Target: phosphopantetheine-binding protein from Verrucomicrobiae.

Target sequence: MTQSLSEVEAVVRPHLKLLSPEDTLTPEQSLGEAGLDSMASIDLLLDLEERFGVTIDDDNLTENSFATLAEIQNLIELSR

Starting nanobody, numbered sequentially along the chain: QVQLQESGGGLVQPGGSLRLSCAASGRTAGVYTMGWFRQAPGKGREFVASISWRSGRTDYTDSVKGRFTISRDNAKNTMYLQMNNLKPEDTATYYCARALPFYNIRDESNIDHWGQGTQVTVSS

The two are predicted to dock like this:
């Protein structure tokens, strides 16, 4: 089952320290510029696994895996 | 928050064996490529071995291949280095290290946490 971007966003948003609650987050928007750093990305990875019931393999990770909501959605699909 | 705790070092004769352990703590402890570096007196710190987070893929520097075996127990968040057929040139302080999964751990600049080190001395 493909996860919706709204479900992905709900898990991702708490990790974005520079994004206001009223800001729109587009699928291609840089999460790094929204405040997602490398350490937060590891916490996010665990949150994604727990929320979506997937196991993310380190072979599917790249430095760009957490760049955008769309990349995270793809990572989840690869981990099904 | 993250702590890397090495143990198992000591003095051993050439040809002997030691097993090093590195225990990691914290929620994200298991979500890293883990590895060992070593530093001999008067030299730079050099990569020894690594093991990836989930795939378990191992990597070794050439001088230890066939003699050292890296492993990890994800239930205990502990990494091991079994060192066999030890030589005087293996004498060093050995450091547990971790890197993000998508970074090359061989590059020391990618290490975000180091242990305090454990001494291995190989001497007759």
């Amino acid at each position: 089952m493909t996860q919706s971007l709204s479900e992905v966003e709900a898990v991702v948003r708490p990790h974005l320290k520079l994004l206001s609650p009223e800001d729109t987050l587009t699928p291609e928007q840089s999460l790094g510029e929204a405040g997602l750093d490398s350490m937060a990305s590891i916490d996010l990875l665990l949150d994604l696994e727990e929320r979506f019931g997937v196991t993310i393999d380190d072979d599917n990770l790249t430095e760009n895996s957490f760049a955008t909501l769309a990349e995270i959605q793809n990572l989840i699909e690869l981990s099904r | 928050q993250v702590q890397l705790q090495e143990s198992g070092g000591g003095l051993v004769q050439p040809g002997g064996s030691l097993r090093l352990s590195c225990a990691a703590s914290g929620r994200t402890a298991g979500v890293y490529t883990m590895g060992w570096f070593r530093q001999a007196p008067g030299k730079g710190r050099e990569f020894v071995a690594s093991i990836s987070w989930r795939s378990g893929r191992t990597d070794y520097t050439d001088s230890v291949k066939g003699r050292f075996t890296i492993s990890r127990d994800n239930a205990k968040n502990t990494m091991y280095l079994q060192m066999n057929n030890l030589k005087p040139e293996d004498t060093a302080t050995y450091y547990c290290a971790r890197a993000l999964p998508f970074y090359n751990i061989r590059d020391e600049s990618n290490i975000d946490h180091w242990g305090q080190g454990t001494q291995v001395t190989v001497s007759s």

All structures and binding outcomes here are computed, not measured.

## Candidate 1: L100S

In the L100S variant, predicted recognition of the target improves over the starting design. This CDR3 leucine rests against target I42, which serine only grazes. Nearby, binder F102 gains contact with target S41 and a backbone hydrogen bond to E63, so a smaller residue may let the loop settle better, although binder R27 loses target L46 and D47. This candidate becomes the reference, the design that further substitutions build on.

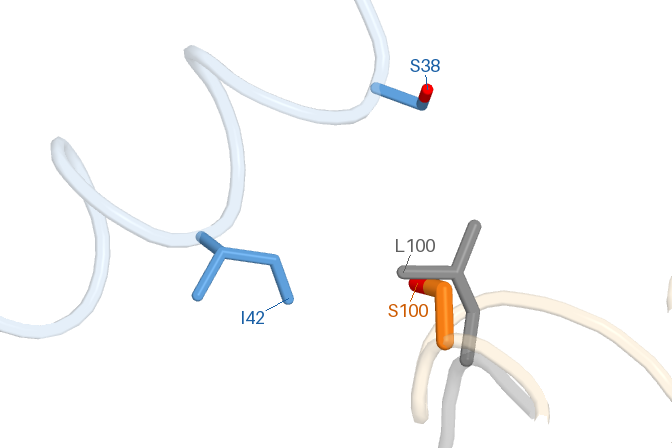
L100S beside target S38 and I42, with the old side chain gray, the new one orange and target residues blue. Dashes in these pictures mark polar contacts in a single prediction; a bond that most other predictions lack is treated as absent in the text.

## Candidate 2: R54F

The prediction is that R54F greatly weakens binding. In CDR2, R54 forms a salt bridge with target E49, lies against T55 and I56, and hydrogen-bonds to I56 and D58. Phenylalanine has no charge to offer E49, a plausible cause, but the variant has no reliable bound structure to inspect.

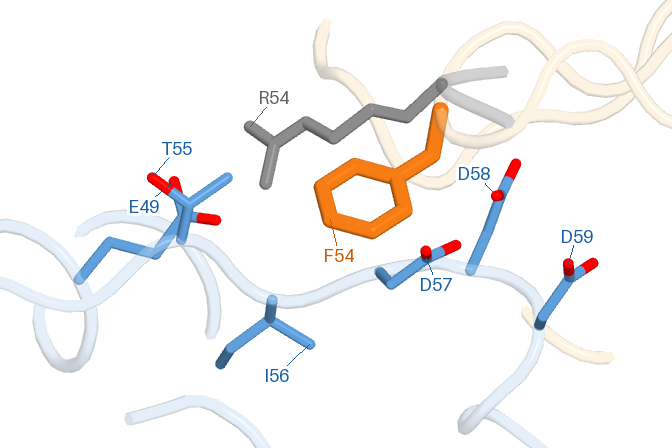
R54F laid onto the earlier pose, near target E49 and T55 through D59.

## Candidate 3: Y32M and S52G

Together, Y32M and S52G compromise predicted affinity. Methionine keeps the CDR1 tyrosine's contact with target I42, and CDR2 position 52 still only brushes target D58. Binder S55 loses a hydrogen bond to target D59, but neither substitution can be singled out. Both are dropped.

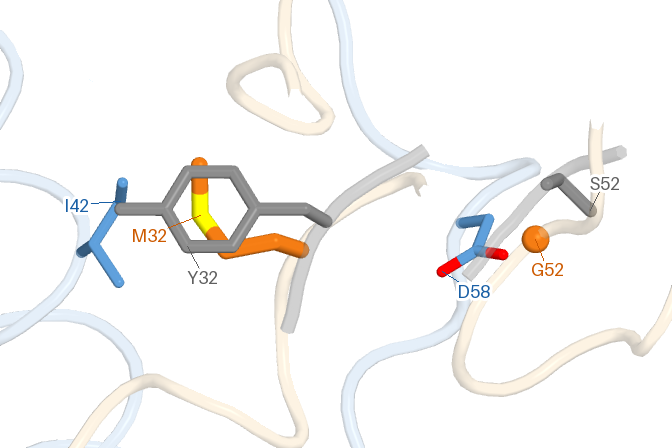
Y32M and S52G with target I42 and D58.

## Candidate 4: T28H

For T28H, we'd expect stronger binding than the reference's. The CDR1 threonine touches only target I42, whereas histidine also reaches L46 and hydrogen-bonds to D43. A ring that can both pack and bond seems to suit this mixed helical surface, outweighing contacts lost at binder W53 and R54. T28H is carried forward.

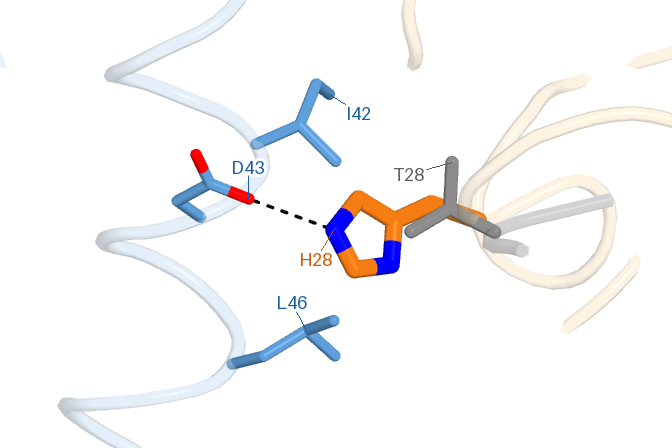
T28H with target I42, D43 and L46.

## Candidate 5: S55N and P101A

With S55N and P101A, modelled recognition is far poorer than in the reference. Beforehand, S55 in CDR2 hydrogen-bonds to target D58, and P101 in CDR3 sits against target I42 and L61. The variant cannot be placed dependably, and either change could be responsible.

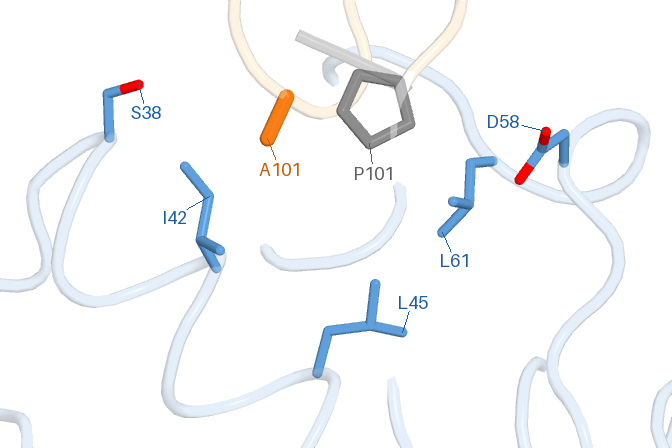
P101A near target I42, L45 and L61.

## Candidate 6: R27Y

R27Y is predicted to leave binding about unchanged. The CDR1 salt bridge to target D43 becomes a hydrogen bond, and the tyrosine ring meets target M39. Binder W53 and R54 gain contacts while V31 loses target L46. These exchanges appear to cancel, and the reference keeps R27.

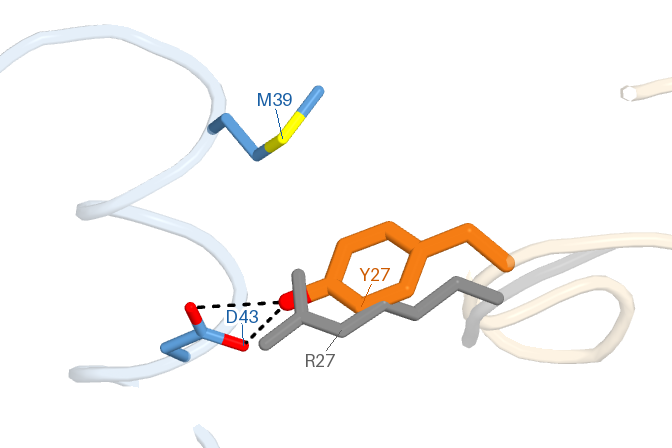
R27Y with target M39 and D43.

## Candidate 7: S52K and W53L

The paired CDR2 substitutions S52K and W53L boost computed affinity. Serine hardly reaches target D58, but lysine hydrogen-bonds to its backbone and forms a salt bridge with D59. Binder W53 is by now marginal, L53 makes no lasting contact, and R54 regains its bond to the target I56 backbone. Positive charge beside the acidic patch is a likely contributor, though the substitutions are not separated here. Both enter the reference.

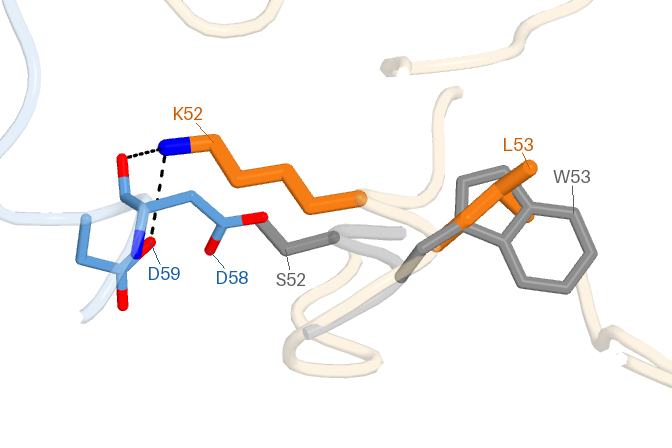
S52K and W53L with target D58 and D59.

## Candidate 8: S55T and Y103H

For S55T with Y103H, we'd expect weaker binding than the reference's. In CDR2, threonine turns a glancing contact into a hydrogen bond with target D58, while in CDR3 histidine leans on target E63 as tyrosine does. However, binder K52 loses its salt bridge to target D59, and binder R57 and P101 lose packing on target D59 and L61, respectively. Those losses may outweigh the new bond.

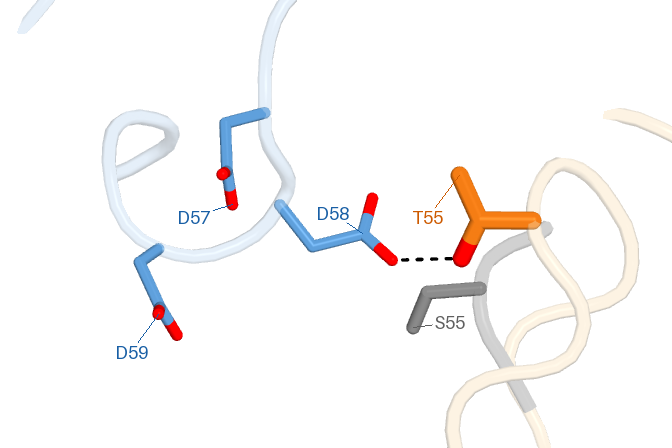
S55T with target D57, D58 and D59.

## Candidate 9: P101Q

In the P101Q variant, predicted recognition falls far below the reference's. A compact, nonpolar ring against target I42 and L61 gives way to a flexible, polar side chain. No trustworthy pose emerges, so a mismatch with that hydrophobic surface is only an inference.

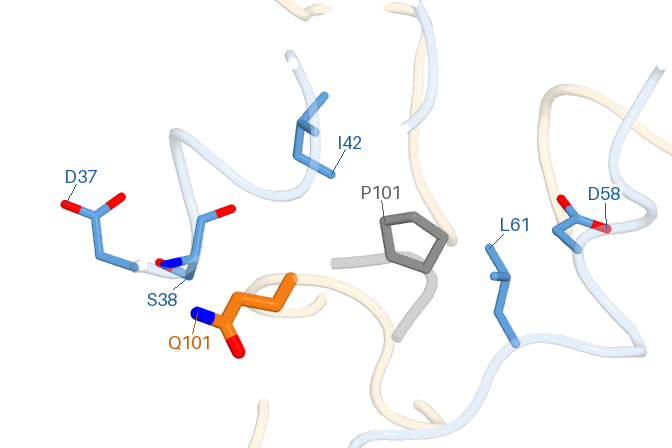
P101Q laid onto the earlier pose, near target S38, I42 and L61.

## Candidate 10: F102V

The prediction is that F102V weakens binding. The CDR3 phenylalanine spans target S41, I42, L61, T62, S65 and F66, with a backbone hydrogen bond to E63. Valine keeps only L61 and F66, and seems too small for the site. Some hydrogen bonds appear elsewhere, but binder H28, V31 and K52 all lose interactions.

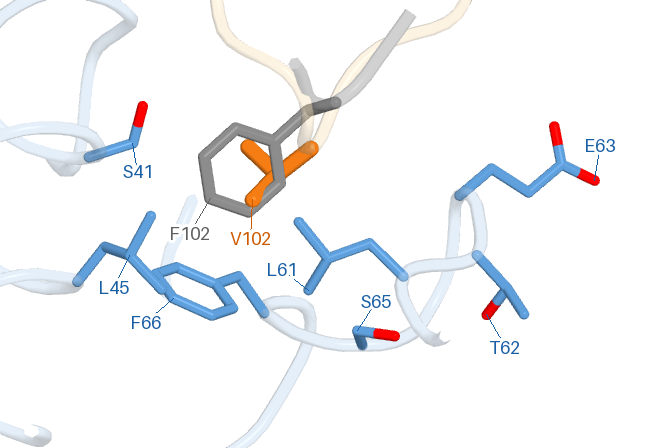
F102V with target S41, L61, E63 and F66.

## Candidate 11: K52R

K52R essentially spares predicted affinity. Arginine preserves the bond to the target D58 backbone and the salt bridge to D59, adding some packing on D58. Either long, positive side chain appears to serve, and the reference keeps lysine.

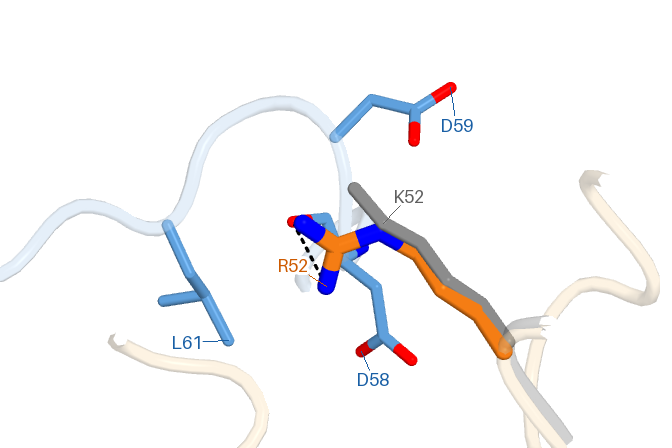
K52R with target D58, D59 and L61.

## Candidate 12: R27E and R54D

For R27E with R54D, we'd expect much weaker binding than the reference's. These arginines pair with target D43 and E49, respectively, so each substitution would set an acid against an acid. Repulsion is a reasonable explanation, but the variant has no well-defined placement and each substitution's share is unknown.

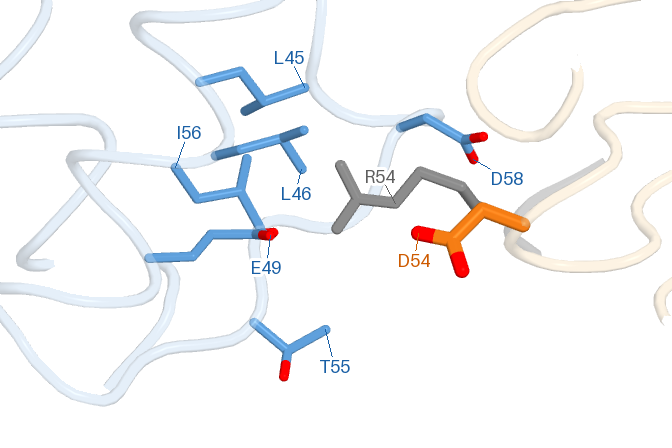
R54D laid onto the earlier pose, near target E49, I56 and D58.

## Candidate 13: K52N

In the K52N variant, computed recognition is far poorer than in the reference. Asparagine touches and hydrogen-bonds to target D58, but the D59 salt bridge is gone. Since arginine is tolerated, charge and reach seem to matter more here than hydrogen bonding alone.

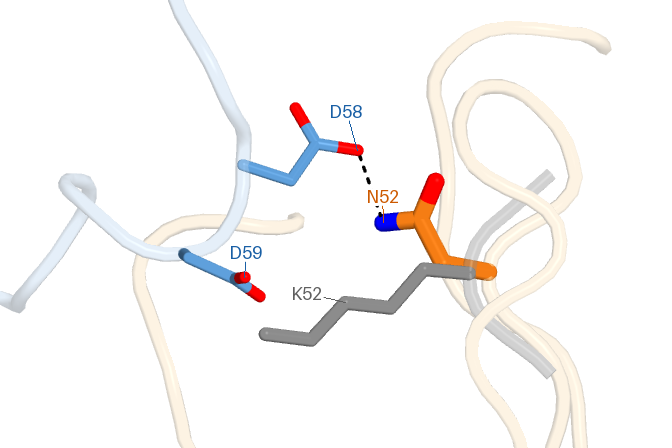
K52N with target D58 and D59.

## Candidate 14: F102L

F102L is predicted to weaken binding. Leucine holds target L61, F66 and the backbone bond to E63, yet gives up S41, I42, T62 and S65. As with valine, being hydrophobic apparently cannot replace the breadth of the aromatic ring.

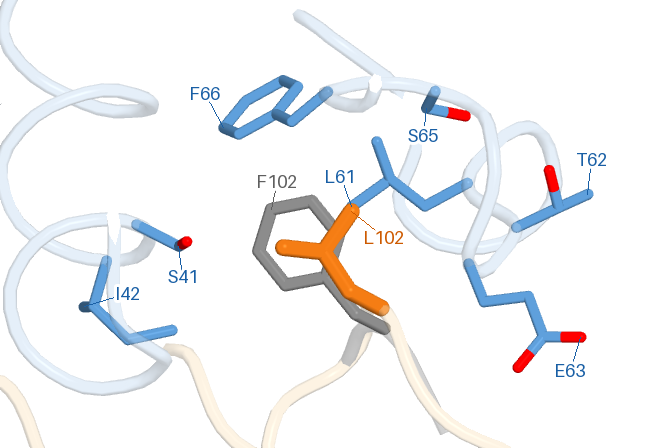
F102L with target S41, I42, L61, E63 and F66.

## Candidate 15: Y103M

Y103M leaves modelled affinity about where it is. Tyrosine lies against target E63 and methionine scarcely meets it, which suggests that this contact contributes little. The reference keeps Y103.

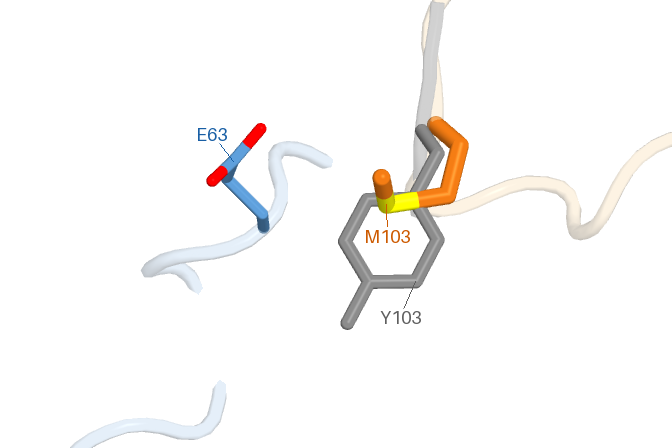
Y103M with target E63.

## Candidate 16: P101F

For P101F, we'd expect far weaker binding than the reference's. Phenylalanine keeps target I42 and L61 and adds L45, but binder F102 loses I42 and L61. The larger ring may crowd its neighbor, or the loop may depend on proline's rigidity.

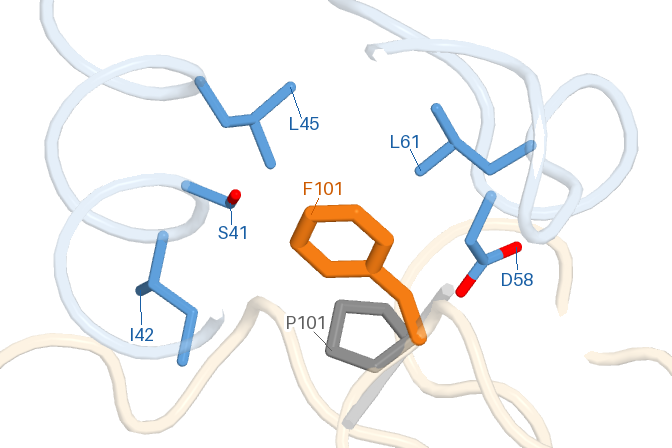
P101F with target I42, L45 and L61.

## Candidate 17: S100L

With S100L, which restores the starting residue, predicted recognition is poorer than in the reference. Leucine packs against target S38 and I42 more than serine does, while binder F102 loses target I42 and binder V31 loses target L46. As in the first candidate, bulk here seems to come at the expense of F102.

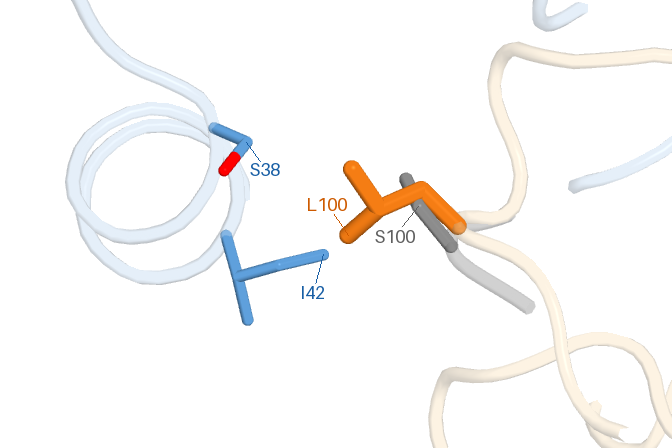
S100L with target S38 and I42.

## Candidate 18: R54F and R57H

The prediction is that R54F with R57H weakens binding. Binder F54 lies on target T55 and D57 but forfeits the E49 salt bridge. Also in CDR2, H57 replaces a salt bridge to target D59 with a hydrogen bond. Lost charge pairing probably matters. The drop is milder than for R54F alone, but the reference differs, so R57H cannot be credited.

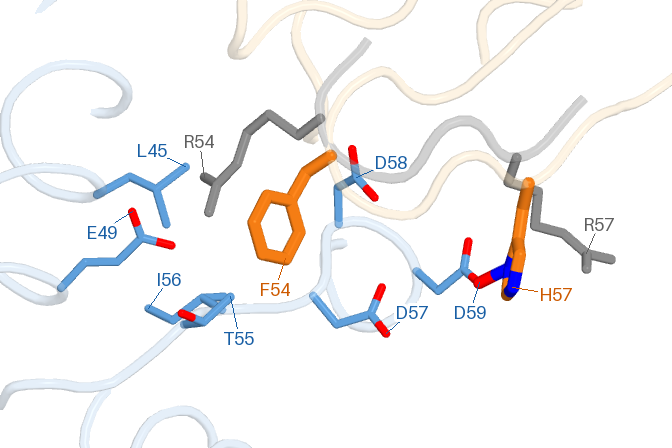
R54F and R57H with target E49, T55, D57 and D59.

## Candidate 19: P101G

P101G severely compromises predicted affinity. Glycine only skims target S38 and I42 and loses L61, and binder F102 loses its backbone bond to target E63. Smaller, larger and polar replacements all fare badly, suggesting that proline supplies both fit and loop shape.

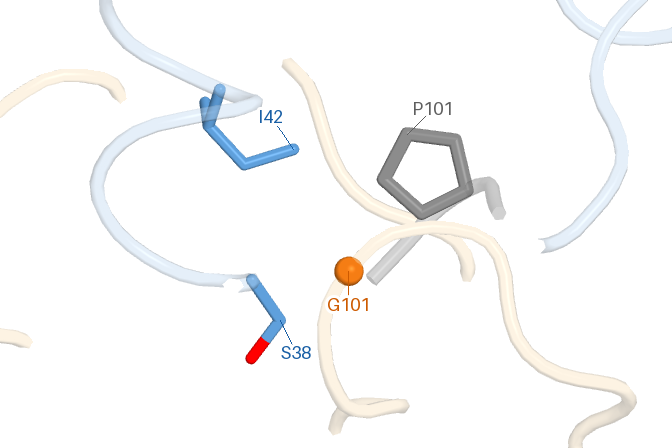
P101G near target S38 and I42, with the old binder laid onto the new pose.

## Final design

The best design carries T28H, S52K, W53L and S100 from the L100S substitution. It is predicted to bind far better than the start, with a confidently modelled interface.

Final sequence: QVQLQESGGGLVQPGGSLRLSCAASGRHAGVYTMGWFRQAPGKGREFVASIKLRSGRTDYTDSVKGRFTISRDNAKNTMYLQMNNLKPEDTATYYCARASPFYNIRDESNIDHWGQGTQVTVSS

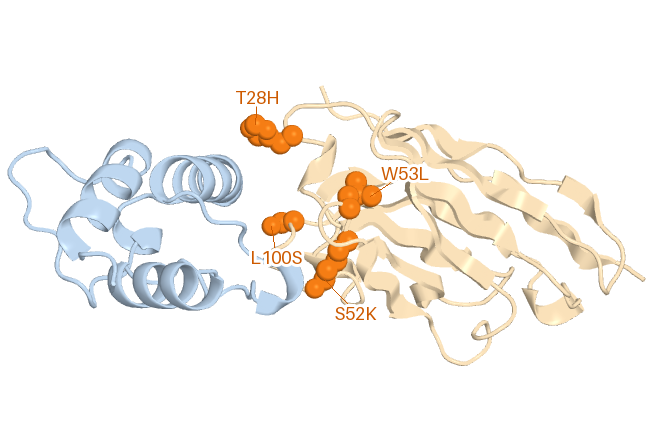
The final complex, with the target pale blue, the binder pale orange and side chains that differ from the start as orange spheres.

## What the predictions favor

Against the target's hydrophobic surface around I42, L61 and F66, the predictions favor proline at binder position 101 and a broad aromatic ring at 102. Small serine is preferred to leucine at 100, while 103 tolerates methionine.

At the acidic rim they favor long, positive CDR2 side chains: lysine or arginine at 52 for target D58 and D59, and arginine at 54 for target E49. Binder R57 also pairs with target D59, though it is never tested alone. In CDR1, H28, V31 and Y32 cover the target helix around I42, with histidine also bonding to D43. Either arginine or tyrosine at binder position 27 can engage that same aspartate.

The predictions argue against replacing binder P101, shrinking F102, putting neutral or acidic residues in place of the CDR2 positive charges, and adding bulk that gains contacts at a neighbor's expense.